A nanobody on the repressor YcgE, one mutation set at a time

Our target today is YcgE, an HTH-type transcriptional repressor from Bacteroidota, and the stretch we work with may be a single domain of it. Proteins of this type carry a helix-turn-helix, a fold best known for gripping DNA. The binder is a nanobody, a single antibody domain that reaches its target mainly through three loops, CDR1, CDR2 and CDR3, held on a framework. Everything here, structures and outcomes alike, is computed; nobody has measured whether any of these designs binds.

Here is the chain we are binding. Target sequence: MAYKEKKIEKKYFSIGEVATQLNVTTSLIRFWENEFDIIKPKKNRKGNRQFTREDIENVKLIYHLVKEKGFTLQGAKDMLKNNQPHLQDRLKLIDSLKEIRVFLDELKNSMP

The site lies mostly on helices, with S27, L28, R30, F31, N34, E35, K67 and L73, plus T25 and T72 in loops. So a binder meets small hydroxyls, a greasy patch around L28, F31 and L73, and two positive charges, R30 and K67.

And here is where the nanobody begins, numbered straight along the chain. Starting sequence: EVQLVESGGGLVQAGGSLRLSCVASGITFSDDGMAWYRQPPGNERDWVATILEGEIDYADSVKGRFTVSRDNAKNTLYLQMNSLEPEDTATYYCWDADNDIWGQGTLVTVSS

A model of the two together, with the target as the first chain:
């Protein structure tokens, strides 16, 4: 029997959820889908994109290169061709540090 | 019904100019989320230019030669193509990223 594993974590995200998480438009995410091979979310029967967590990590990587590091579109493509595993590891570390900072800020603000 | 119709393609000699038009019906163009793509014969569709998130951006191969403009009163997106080269030969497509809708394309042939 092909059961899905019981999961606490959500498996699939809409393009709107991804756009909200990154504070960008869905139009930008569609553009990046057209331009970057590492973003290929499957579409459901209604034609709606279903992003996995891996897809989101790849969108975050592109966001980092283009919006934070200022690479051109072609520059980002070149970096991904040669360096994707290392770039993903660095981005995951940066995200973890950001989450720790947010937690510490919330703890500080809730103290008398 | 939402439709995009491109026009203005044709045969032109190298060094020449063309202006392509993309007329939308059934919607008003937003200020954002539009693009031009092209598909050379026998090849994949390539990005040419975007209007995304308040910025106009161009592929390196066309930068300085092509200009995107818009006439909101006519609900029309333009692509001015100058200094055309044989490598610019392609079917040119208008894309509305907000609605994820493509036009049918207009053929541009640049002879040497």
């Amino acid at each position: 029997m092909a059961y899905k594993e019981k999961k606490i974590e959500k498996k699939y995200f809409s393009i709107g959820e991804v756009a909200t998480q990154l504070n960008v438009t869905t139009s930008l995410i569609r553009f990046w889908e057209n331009e970057f091979d590492i973003i290929k979310p499957k579409k459901n029967r209604k034609g709606n994109r279903q992003f996995t967590r891996e897809d989101i990590e790849n969108v975050k990587l592109i966001y980092h290169l283009v919006k934070e590091k200022g690479f051109t579109l072609q520059g980002a493509k070149d970096m991904l061709k040669n360096n994707q595993p290392h770039l993903q590891d660095r981005l995951k570390l940066i995200d973890s540090l950001k989450e720790i900072r947010v937690f510490l800020d919330e703890l500080k603000n809730s103290m008398p | 019904e939402v439709q995009l119709v491109e026009s203005g393609g044709g045969l032109v000699q190298a060094g020449g100019s063309l202006r392509l038009s993309c007329v939308a019906s059934g919607i008003t163009f937003s200020d954002d989320g539009m693009a031009w793509y092209r598909q050379p014969p026998g090849n994949e569709r390539d990005w040419v230019a975007t209007i995304l998130e308040g910025e106009i951006d161009y592929a390196d191969s066309v930068k300085g030669r092509f200009t995107v403009s818009r006439d909101n009163a006519k609900n029309t997106l333009y692509l001015q193509m100058n200094s055309l080269e044989p490598e610019d030969t392609a079917t040119y497509y208008c894309w509305d990223a907000d609605n994820d809708i493509w036009g049918q394309g207009t053929l541009v042939t640049v002879s040497s």

In the starting model, framework Y37 hydrogen-bonds to target N34 and E35, and framework W47 packs against F31 and L73. In CDR2, T50 and L52 lie on the greasy patch, while E53 hydrogen-bonds to T25 and forms a salt bridge with K67. In CDR3, W95 packs against R30, F31 and N34, A97 and D98 meet S27, and D100 pairs with R49. Each variant is a change to the current lead, and a mutation carries forward only if its variant becomes the new lead.

We begin in CDR3 with A97I. This mutation seems to enhance affinity in the prediction, and the variant becomes the current lead. The original alanine packs on target S27, and its backbone hydrogen-bonds to R30. Isoleucine keeps both contacts and also packs on R30, while the neighboring D100 gains a salt bridge with R30. The likely reason is size: a larger apolar side chain covers more of the target than alanine can.

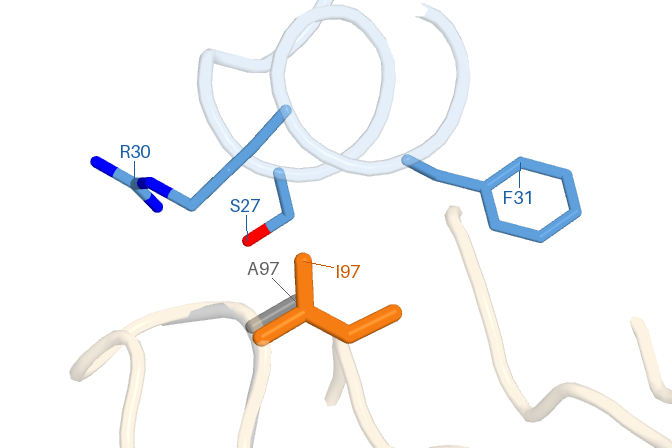
Close-up of A97I, with the old side chain in gray, the new one in orange and target residues S27, R30 and F31 in blue. Each close-up shows one of several predicted models, with close polar atoms joined by dashes; some don't hold up in repeat predictions, and the text doesn't count them.

The next variant combines G33V in CDR1, T50W in CDR2 and D100E in CDR3. Its predicted engagement with the target likely fades, and by a large margin, so the lead stands. In the lead, G33 only grazes S27, T50 packs on F31, and D100 pairs with R30 and R49. For the variant, the model settles on no reliable pose, so we cannot read the new contacts. Two small residues become bulkier at once, and crowding is a fair guess, but nothing here separates the three mutations.

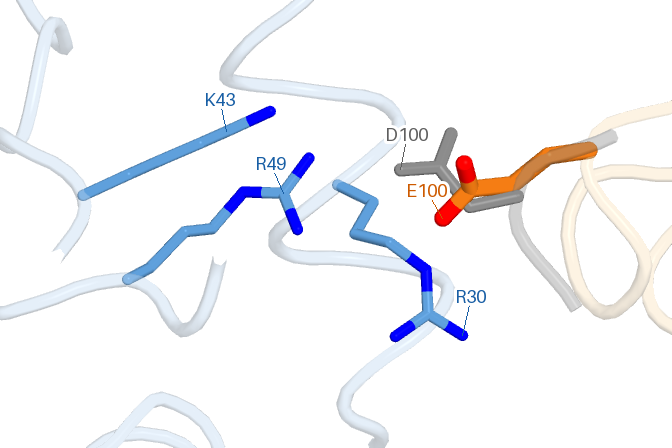
Close-up of D100E, with target residues R30, K43 and R49.

Now E53Y in CDR2, with D98L and D100Y in CDR3. Given these three, the model would expect binding that is greatly diminished, and the lead is unchanged. E53 holds T25 and K67, D98 hydrogen-bonds to S27 and, through its backbone, to R30 as well, and D100 bridges R30 and R49. Again no trustworthy pose emerges. One inference is simple: three acids disappear from a site with several positive charges. Which loss matters most stays open.

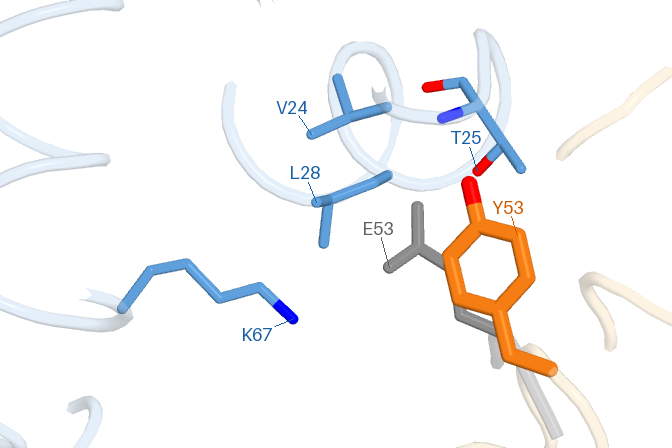
Close-up of E53Y, laid onto the earlier design's pose, with target residues V24, T25, L28 and K67.

Next come E53G and I56L in CDR2, together with I97V in CDR3. The combination weakens predicted binding, plainly though not drastically, and is not kept. Glycine at 53 has no side chain to offer, so the hydrogen bonds to T25 and the salt bridge with K67 are gone. V97 still packs on S27 and keeps its backbone hydrogen bond to R30, but no longer packs on R30. Residue 56 has no steady contact before or after. D32 of the binder picks up T25 and S27, while L52 loses L28. The missing charge at 53 probably costs something, though the shorter side chain at 97 may share the blame.

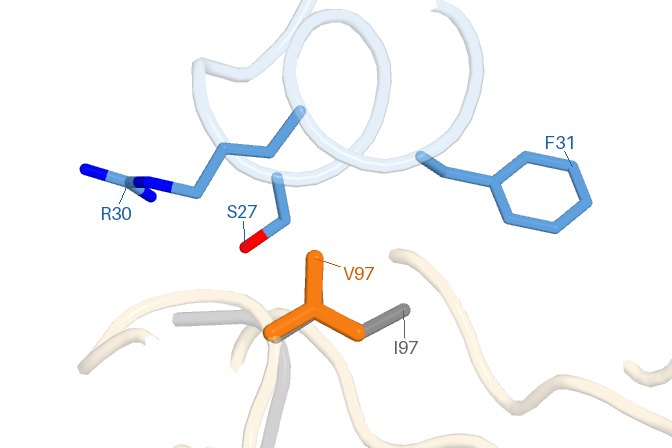
Close-up of I97V, with target residues S27, R30 and F31.

We stay in CDR3 for I97T, D98E and D100I. This set seems to diminish affinity severely, as predicted, and the lead holds. I97 packs on S27 and R30, D98 hydrogen-bonds to S27, and D100 carries the charge pairing with R30 and R49. The model offers no dependable pose for the replacements. Threonine is less greasy than isoleucine, and isoleucine at 100 cannot pair with an arginine; either could contribute, and D98E may too.

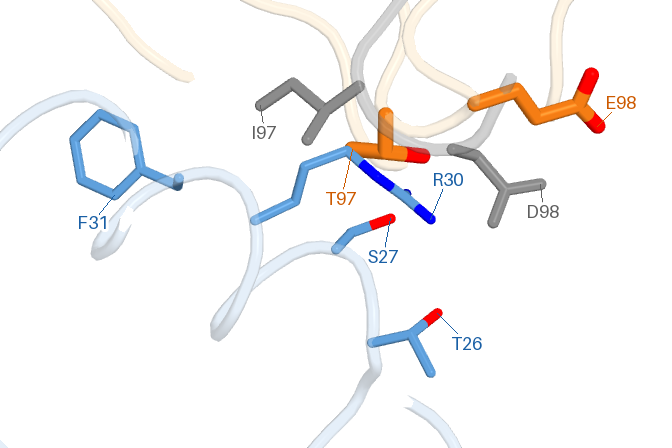
Close-up of I97T and D98E, laid onto the earlier design's pose, with target residues T26, S27, R30 and F31.

Here is a cleaner test, L52V alone in CDR2. The variant's engagement with the target likely fades, a plain drop in the prediction, and the lead stays put. L52 packs on S27, L28 and F31; V52 keeps only L28. Because this is a single mutation, we can tie the predicted loss to it, and the probable cause is valine's smaller side chain, which covers less of the patch.

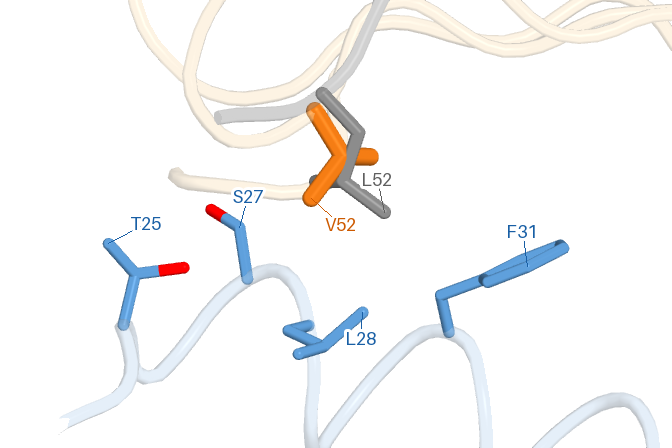
Close-up of L52V, with target residues T25, S27, L28 and F31.

Now G33N in CDR1 with D98S and D100E in CDR3. Given this trio, the model would expect binding that is about unaltered, so the lead remains. N33 now packs on S27, which G33 only brushed. S98 keeps a hydrogen bond to S27 but loses the backbone ones, and E100 preserves the packing on R30 and the salt bridges with R30 and R49, as its matching charge would allow. Elsewhere, E53 loses K67, W95 stops packing on R30, and I97 drops its backbone hydrogen bond. Gains and losses may offset each other, but the contacts cannot prove it.

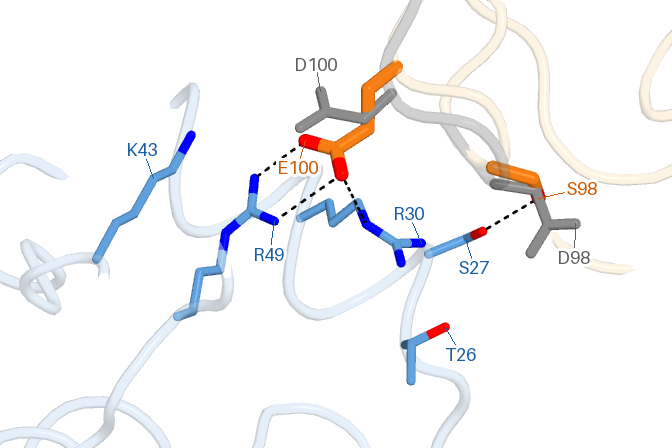
Close-up of D100E and D98S, with target residues T26, S27, R30, K43 and R49.

The next variant carries L52V in CDR2, with I97V and D100K in CDR3. Together they weaken predicted binding heavily, and the lead survives. L52 and I97 supply apolar packing, on S27, L28 and F31 and on S27 and R30 respectively, while D100 pairs with two arginines. No new contacts can be trusted. D100K places a positive charge where R30 and R49 are already positive, so repulsion is a reasonable suspicion, on top of two trimmed apolar side chains.

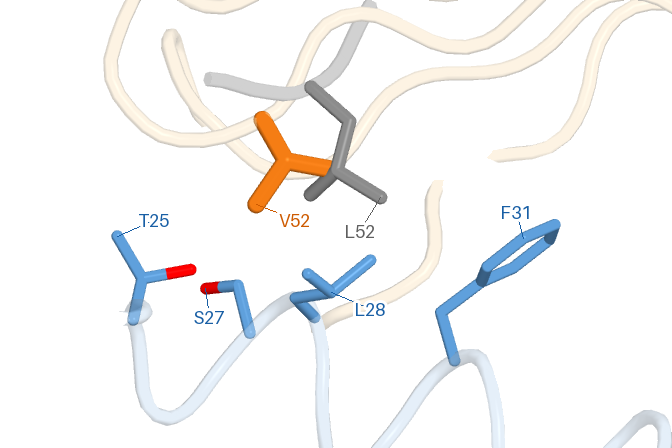
Close-up of L52V, with target residues T25, S27, L28 and F31.

Consider T50G and L52S in CDR2, plus D98T in CDR3. They seem to diminish affinity, and the predicted fall is large, so nothing is carried forward. In the lead, T50 and L52 both pack on F31, L52 also covers S27 and L28, and D98 hydrogen-bonds to S27. The variant gives no confident view of its interface. Glycine and serine offer far less apolar surface, which likely hurts beside F31, though D98T changes at the same time.

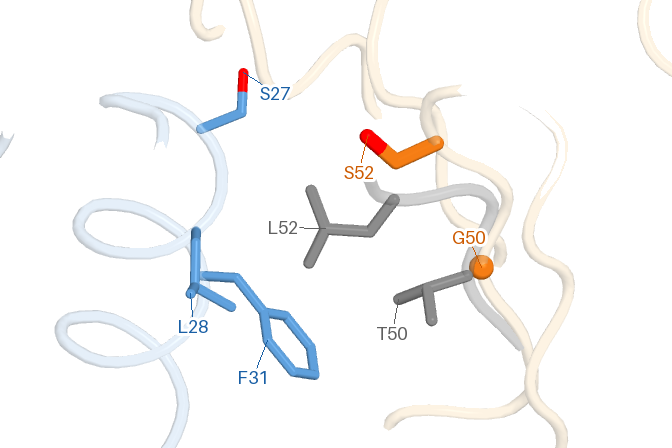
Close-up of L52S and T50G, laid onto the earlier design's pose, with target residues S27, L28 and F31.

I56L comes next, on its own in CDR2. The variant's engagement likely remains steady, and with no predicted gain it does not replace the lead. Neither isoleucine nor leucine has a steady contact with the target here. The two are also close in size and greasiness, so a flat result is unsurprising.

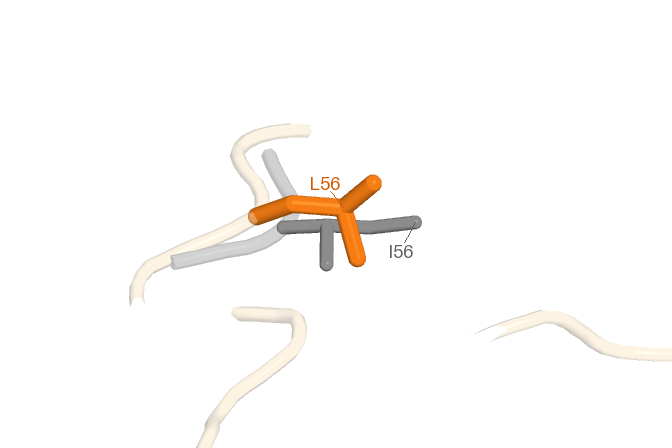
Close-up of I56L, with no target residue close enough to be drawn.

Now T28D in CDR1, with L52I and D57M in CDR2. Given these mutations, the model would expect binding that is improved, and all three join the current lead. I52 packs on T25, S27 and L28, trading F31 for T25. M57 lightly touches L28 and F31, where D57 touched nothing steadily, and D28 makes no steady contact. Around them, E55 gains a salt bridge with K67 and D98 gains one with R30, while E53 loses its hydrogen bonds to T25 and its packing on L28. The new charge pairs probably help, but no single mutation can claim the result.

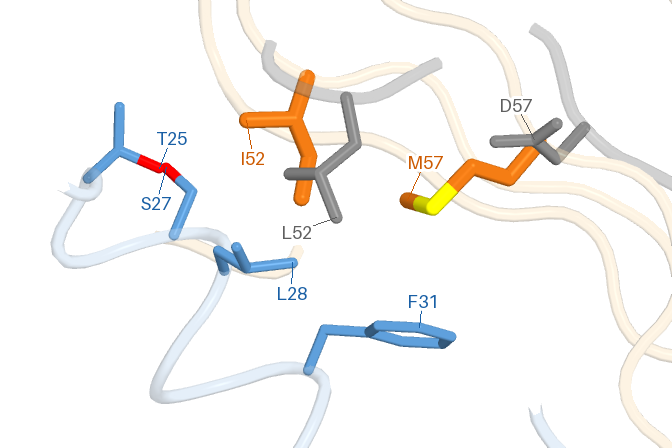
Close-up of L52I and D57M, with target residues T25, S27, L28 and F31.

On this new lead, we look at G33D in CDR1, T50I in CDR2 and I97T in CDR3. The set weakens predicted binding sharply, and the lead stays. This is instructive, because new contacts do appear: D33 and T97 both hydrogen-bond to S27, and I50 still packs on F31. Y37 and W95 also gain packing, on N34 and R30. Yet T97 no longer packs on R30, I52 leaves S27, and the salt bridges from E55 to K67 and from D98 to R30 vanish. Losing those charge pairs may outweigh the added polar contacts.

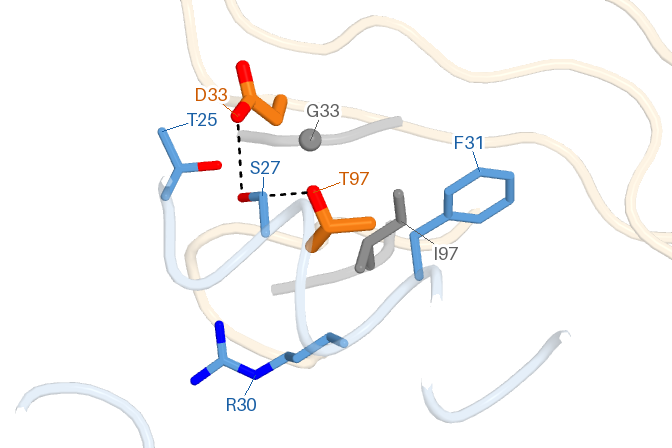
Close-up of I97T and G33D, with target residues T25, S27, R30 and F31.

Next, F29V in CDR1 with G54T and I56L in CDR2. These seem to enhance affinity in the prediction, and all three pass into the new lead. None of the three positions has a steady contact with the target, before or after. What changes is nearby: M57 now packs on L28, and D98 packs on S27. Any benefit is therefore probably indirect, and the contacts do not say which mutation brings it. I56L was neutral alone, but that was on an earlier lead.

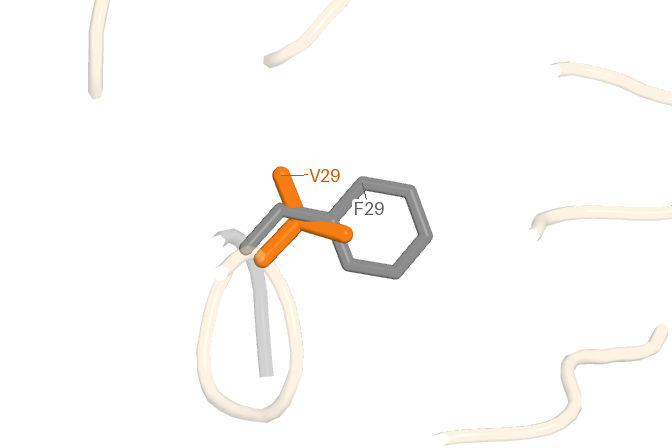
Close-up of F29V, with no target residue close enough to be drawn.

Here we have E53Y in CDR2, with W95K and D98T in CDR3. The variant's predicted engagement likely fades, and steeply, so the lead is kept. E53 packs on T25, and Y53 has no steady contact. W95 packs on F31 and N34, while K95 only skims N34. D98 pairs with R30 and hydrogen-bonds to S27, and T98 merely grazes both. Lysine lacks the aromatic surface that suits F31, and threonine lacks the charge that suits R30; the two losses arrive together.

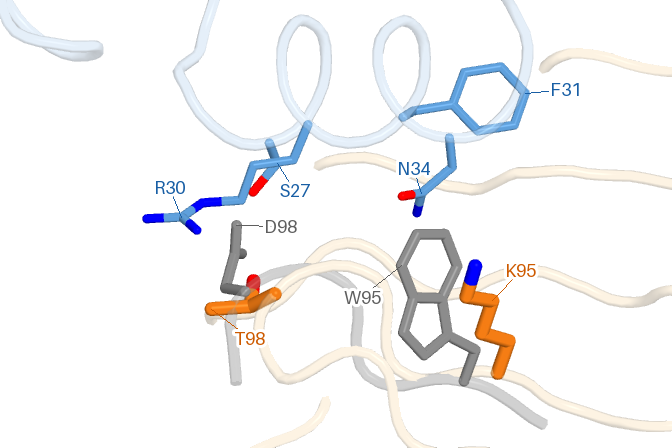
Close-up of D98T and W95K, with target residues S27, R30, F31 and N34.

Then T50E and E55Q in CDR2, with D98E in CDR3. Given the three, the model would expect binding that is much diminished, and the lead is untouched. T50 packs on F31, E55 holds K67, and D98 holds S27 and R30. What replaces those contacts is unclear, since no pose stands out. E55Q gives up the charge that pairs with K67, and T50E sets an acid beside a greasy phenylalanine, so either may contribute.

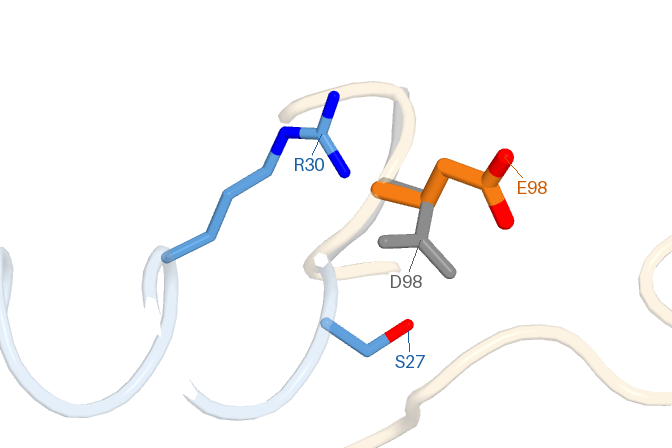
Close-up of D98E, laid onto the earlier design's pose, with target residues S27 and R30.

The next set is G33P in CDR1, I52V in CDR2 and I97W in CDR3. It weakens predicted binding by a wide margin and goes no further. In the lead, G33 lightly touches S27, I52 packs on T25, S27 and L28, and I97 packs on S27, R30 and F31. The variant's own contacts cannot be read with any confidence. Tryptophan is much larger than isoleucine and may not fit, but the rigid proline and the smaller valine are equally possible culprits.

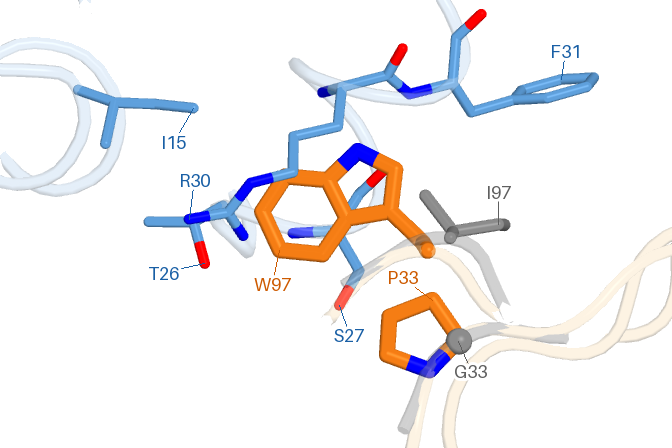
Close-up of I97W and G33P, laid onto the earlier design's pose, with target residues I15, T26, S27, R30 and F31.

E55I follows, a single mutation in CDR2. It seems to diminish affinity, a plain predicted loss, and the lead remains. E55 forms a salt bridge with K67, whereas I55 only grazes that lysine. M57 gains packing on F31, but E53 loses its packing on T25. The simplest reading is electrostatic: isoleucine has no charge to offer K67.

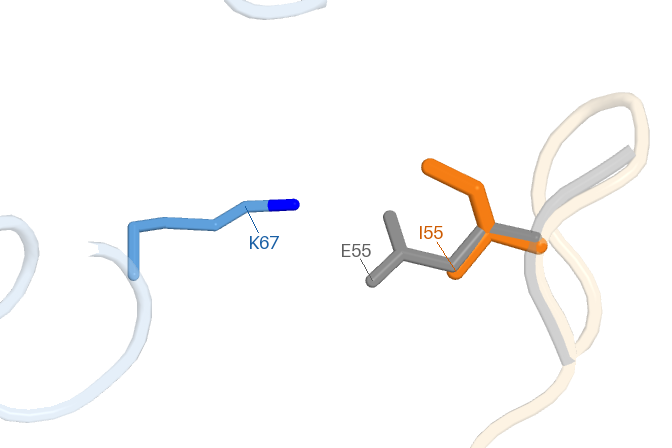
Close-up of E55I, with target residue K67.

Now G33H in CDR1, with I97L and D98A in CDR3. The variant's engagement with the target likely fades, again by a large predicted margin, and the lead stays as it was. H33 packs on T25 and S27 and hydrogen-bonds to S27. L97 keeps all of isoleucine's packing and adds a backbone hydrogen bond to R30. A98, however, retains only a backbone hydrogen bond to S27. The whole pose shifts, I52 loses T25 and S27, and M57 loses L28. Alanine's missing charge is one likely cost, though the bulkier residue at 33 may drive the shift.

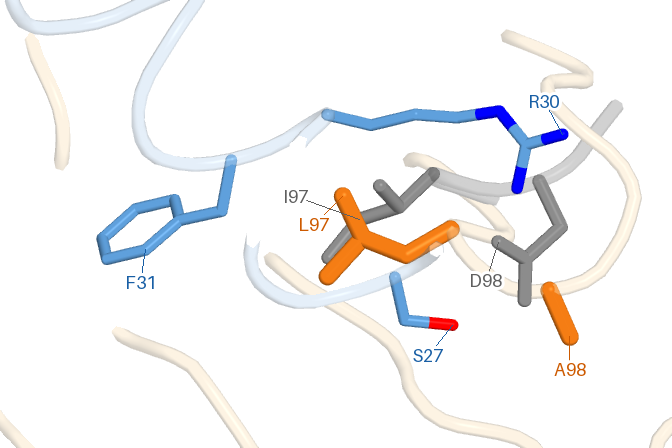
Close-up of I97L and D98A, with target residues S27, R30 and F31.

That closes the series, and the lead left standing is the one that took in F29V, G54T and I56L. It also carries A97I, T28D, L52I and D57M, and its predicted binding is far better than that of the starting design. Final sequence: EVQLVESGGGLVQAGGSLRLSCVASGIDVSDDGMAWYRQPPGNERDWVATIIETELMYADSVKGRFTVSRDNAKNTLYLQMNSLEPEDTATYYCWDIDNDIWGQGTLVTVSS

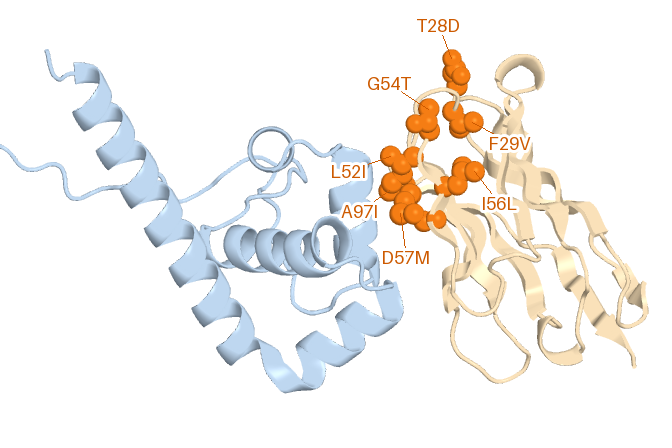
The whole final complex, with the target in pale blue, the binder in pale orange and the side chains that differ from the start as orange spheres.

So what does this target want from a binder, as far as the predictions go? They favor greasy and aromatic side chains over the patch around L28 and F31. In the final model W47 and W95 pack there, with M57 on L28 and I52 covering T25, S27 and L28. At 52, keep a leucine or isoleucine; valine alone is predicted to cost binding, and serine appears only in a poor combination. At 97, isoleucine beats alanine on its own, while valine, threonine, tryptophan and leucine all appear in weaker sets whose blame is shared.

They also favor acids facing the positive charges. E55 against K67 has the clearest support, since E55I alone is predicted to weaken binding. D98 meets both S27 and R30, and its replacements mostly sit in much weaker sets, although serine belongs to one that holds level. Glutamate at 53 looks worth keeping, with less certainty. At 100, an acid suits R30 and R49 in the earlier models, but that residue is not among the final contacts, so hold this lesson loosely.

Keep Y37, which hydrogen-bonds to N34 and E35 and is never varied here. Leave T50 small and in place against F31, since every set that changes it does much worse, though never by that change alone. Treat 33 with similar care: valine, aspartate, proline and histidine all sit in much weaker sets, and only asparagine sits in one that holds level. Above all, avoid trimming the greasy contacts or giving up the acids that face R30 and K67, and do not assume that an extra hydrogen bond to S27 will repay the loss.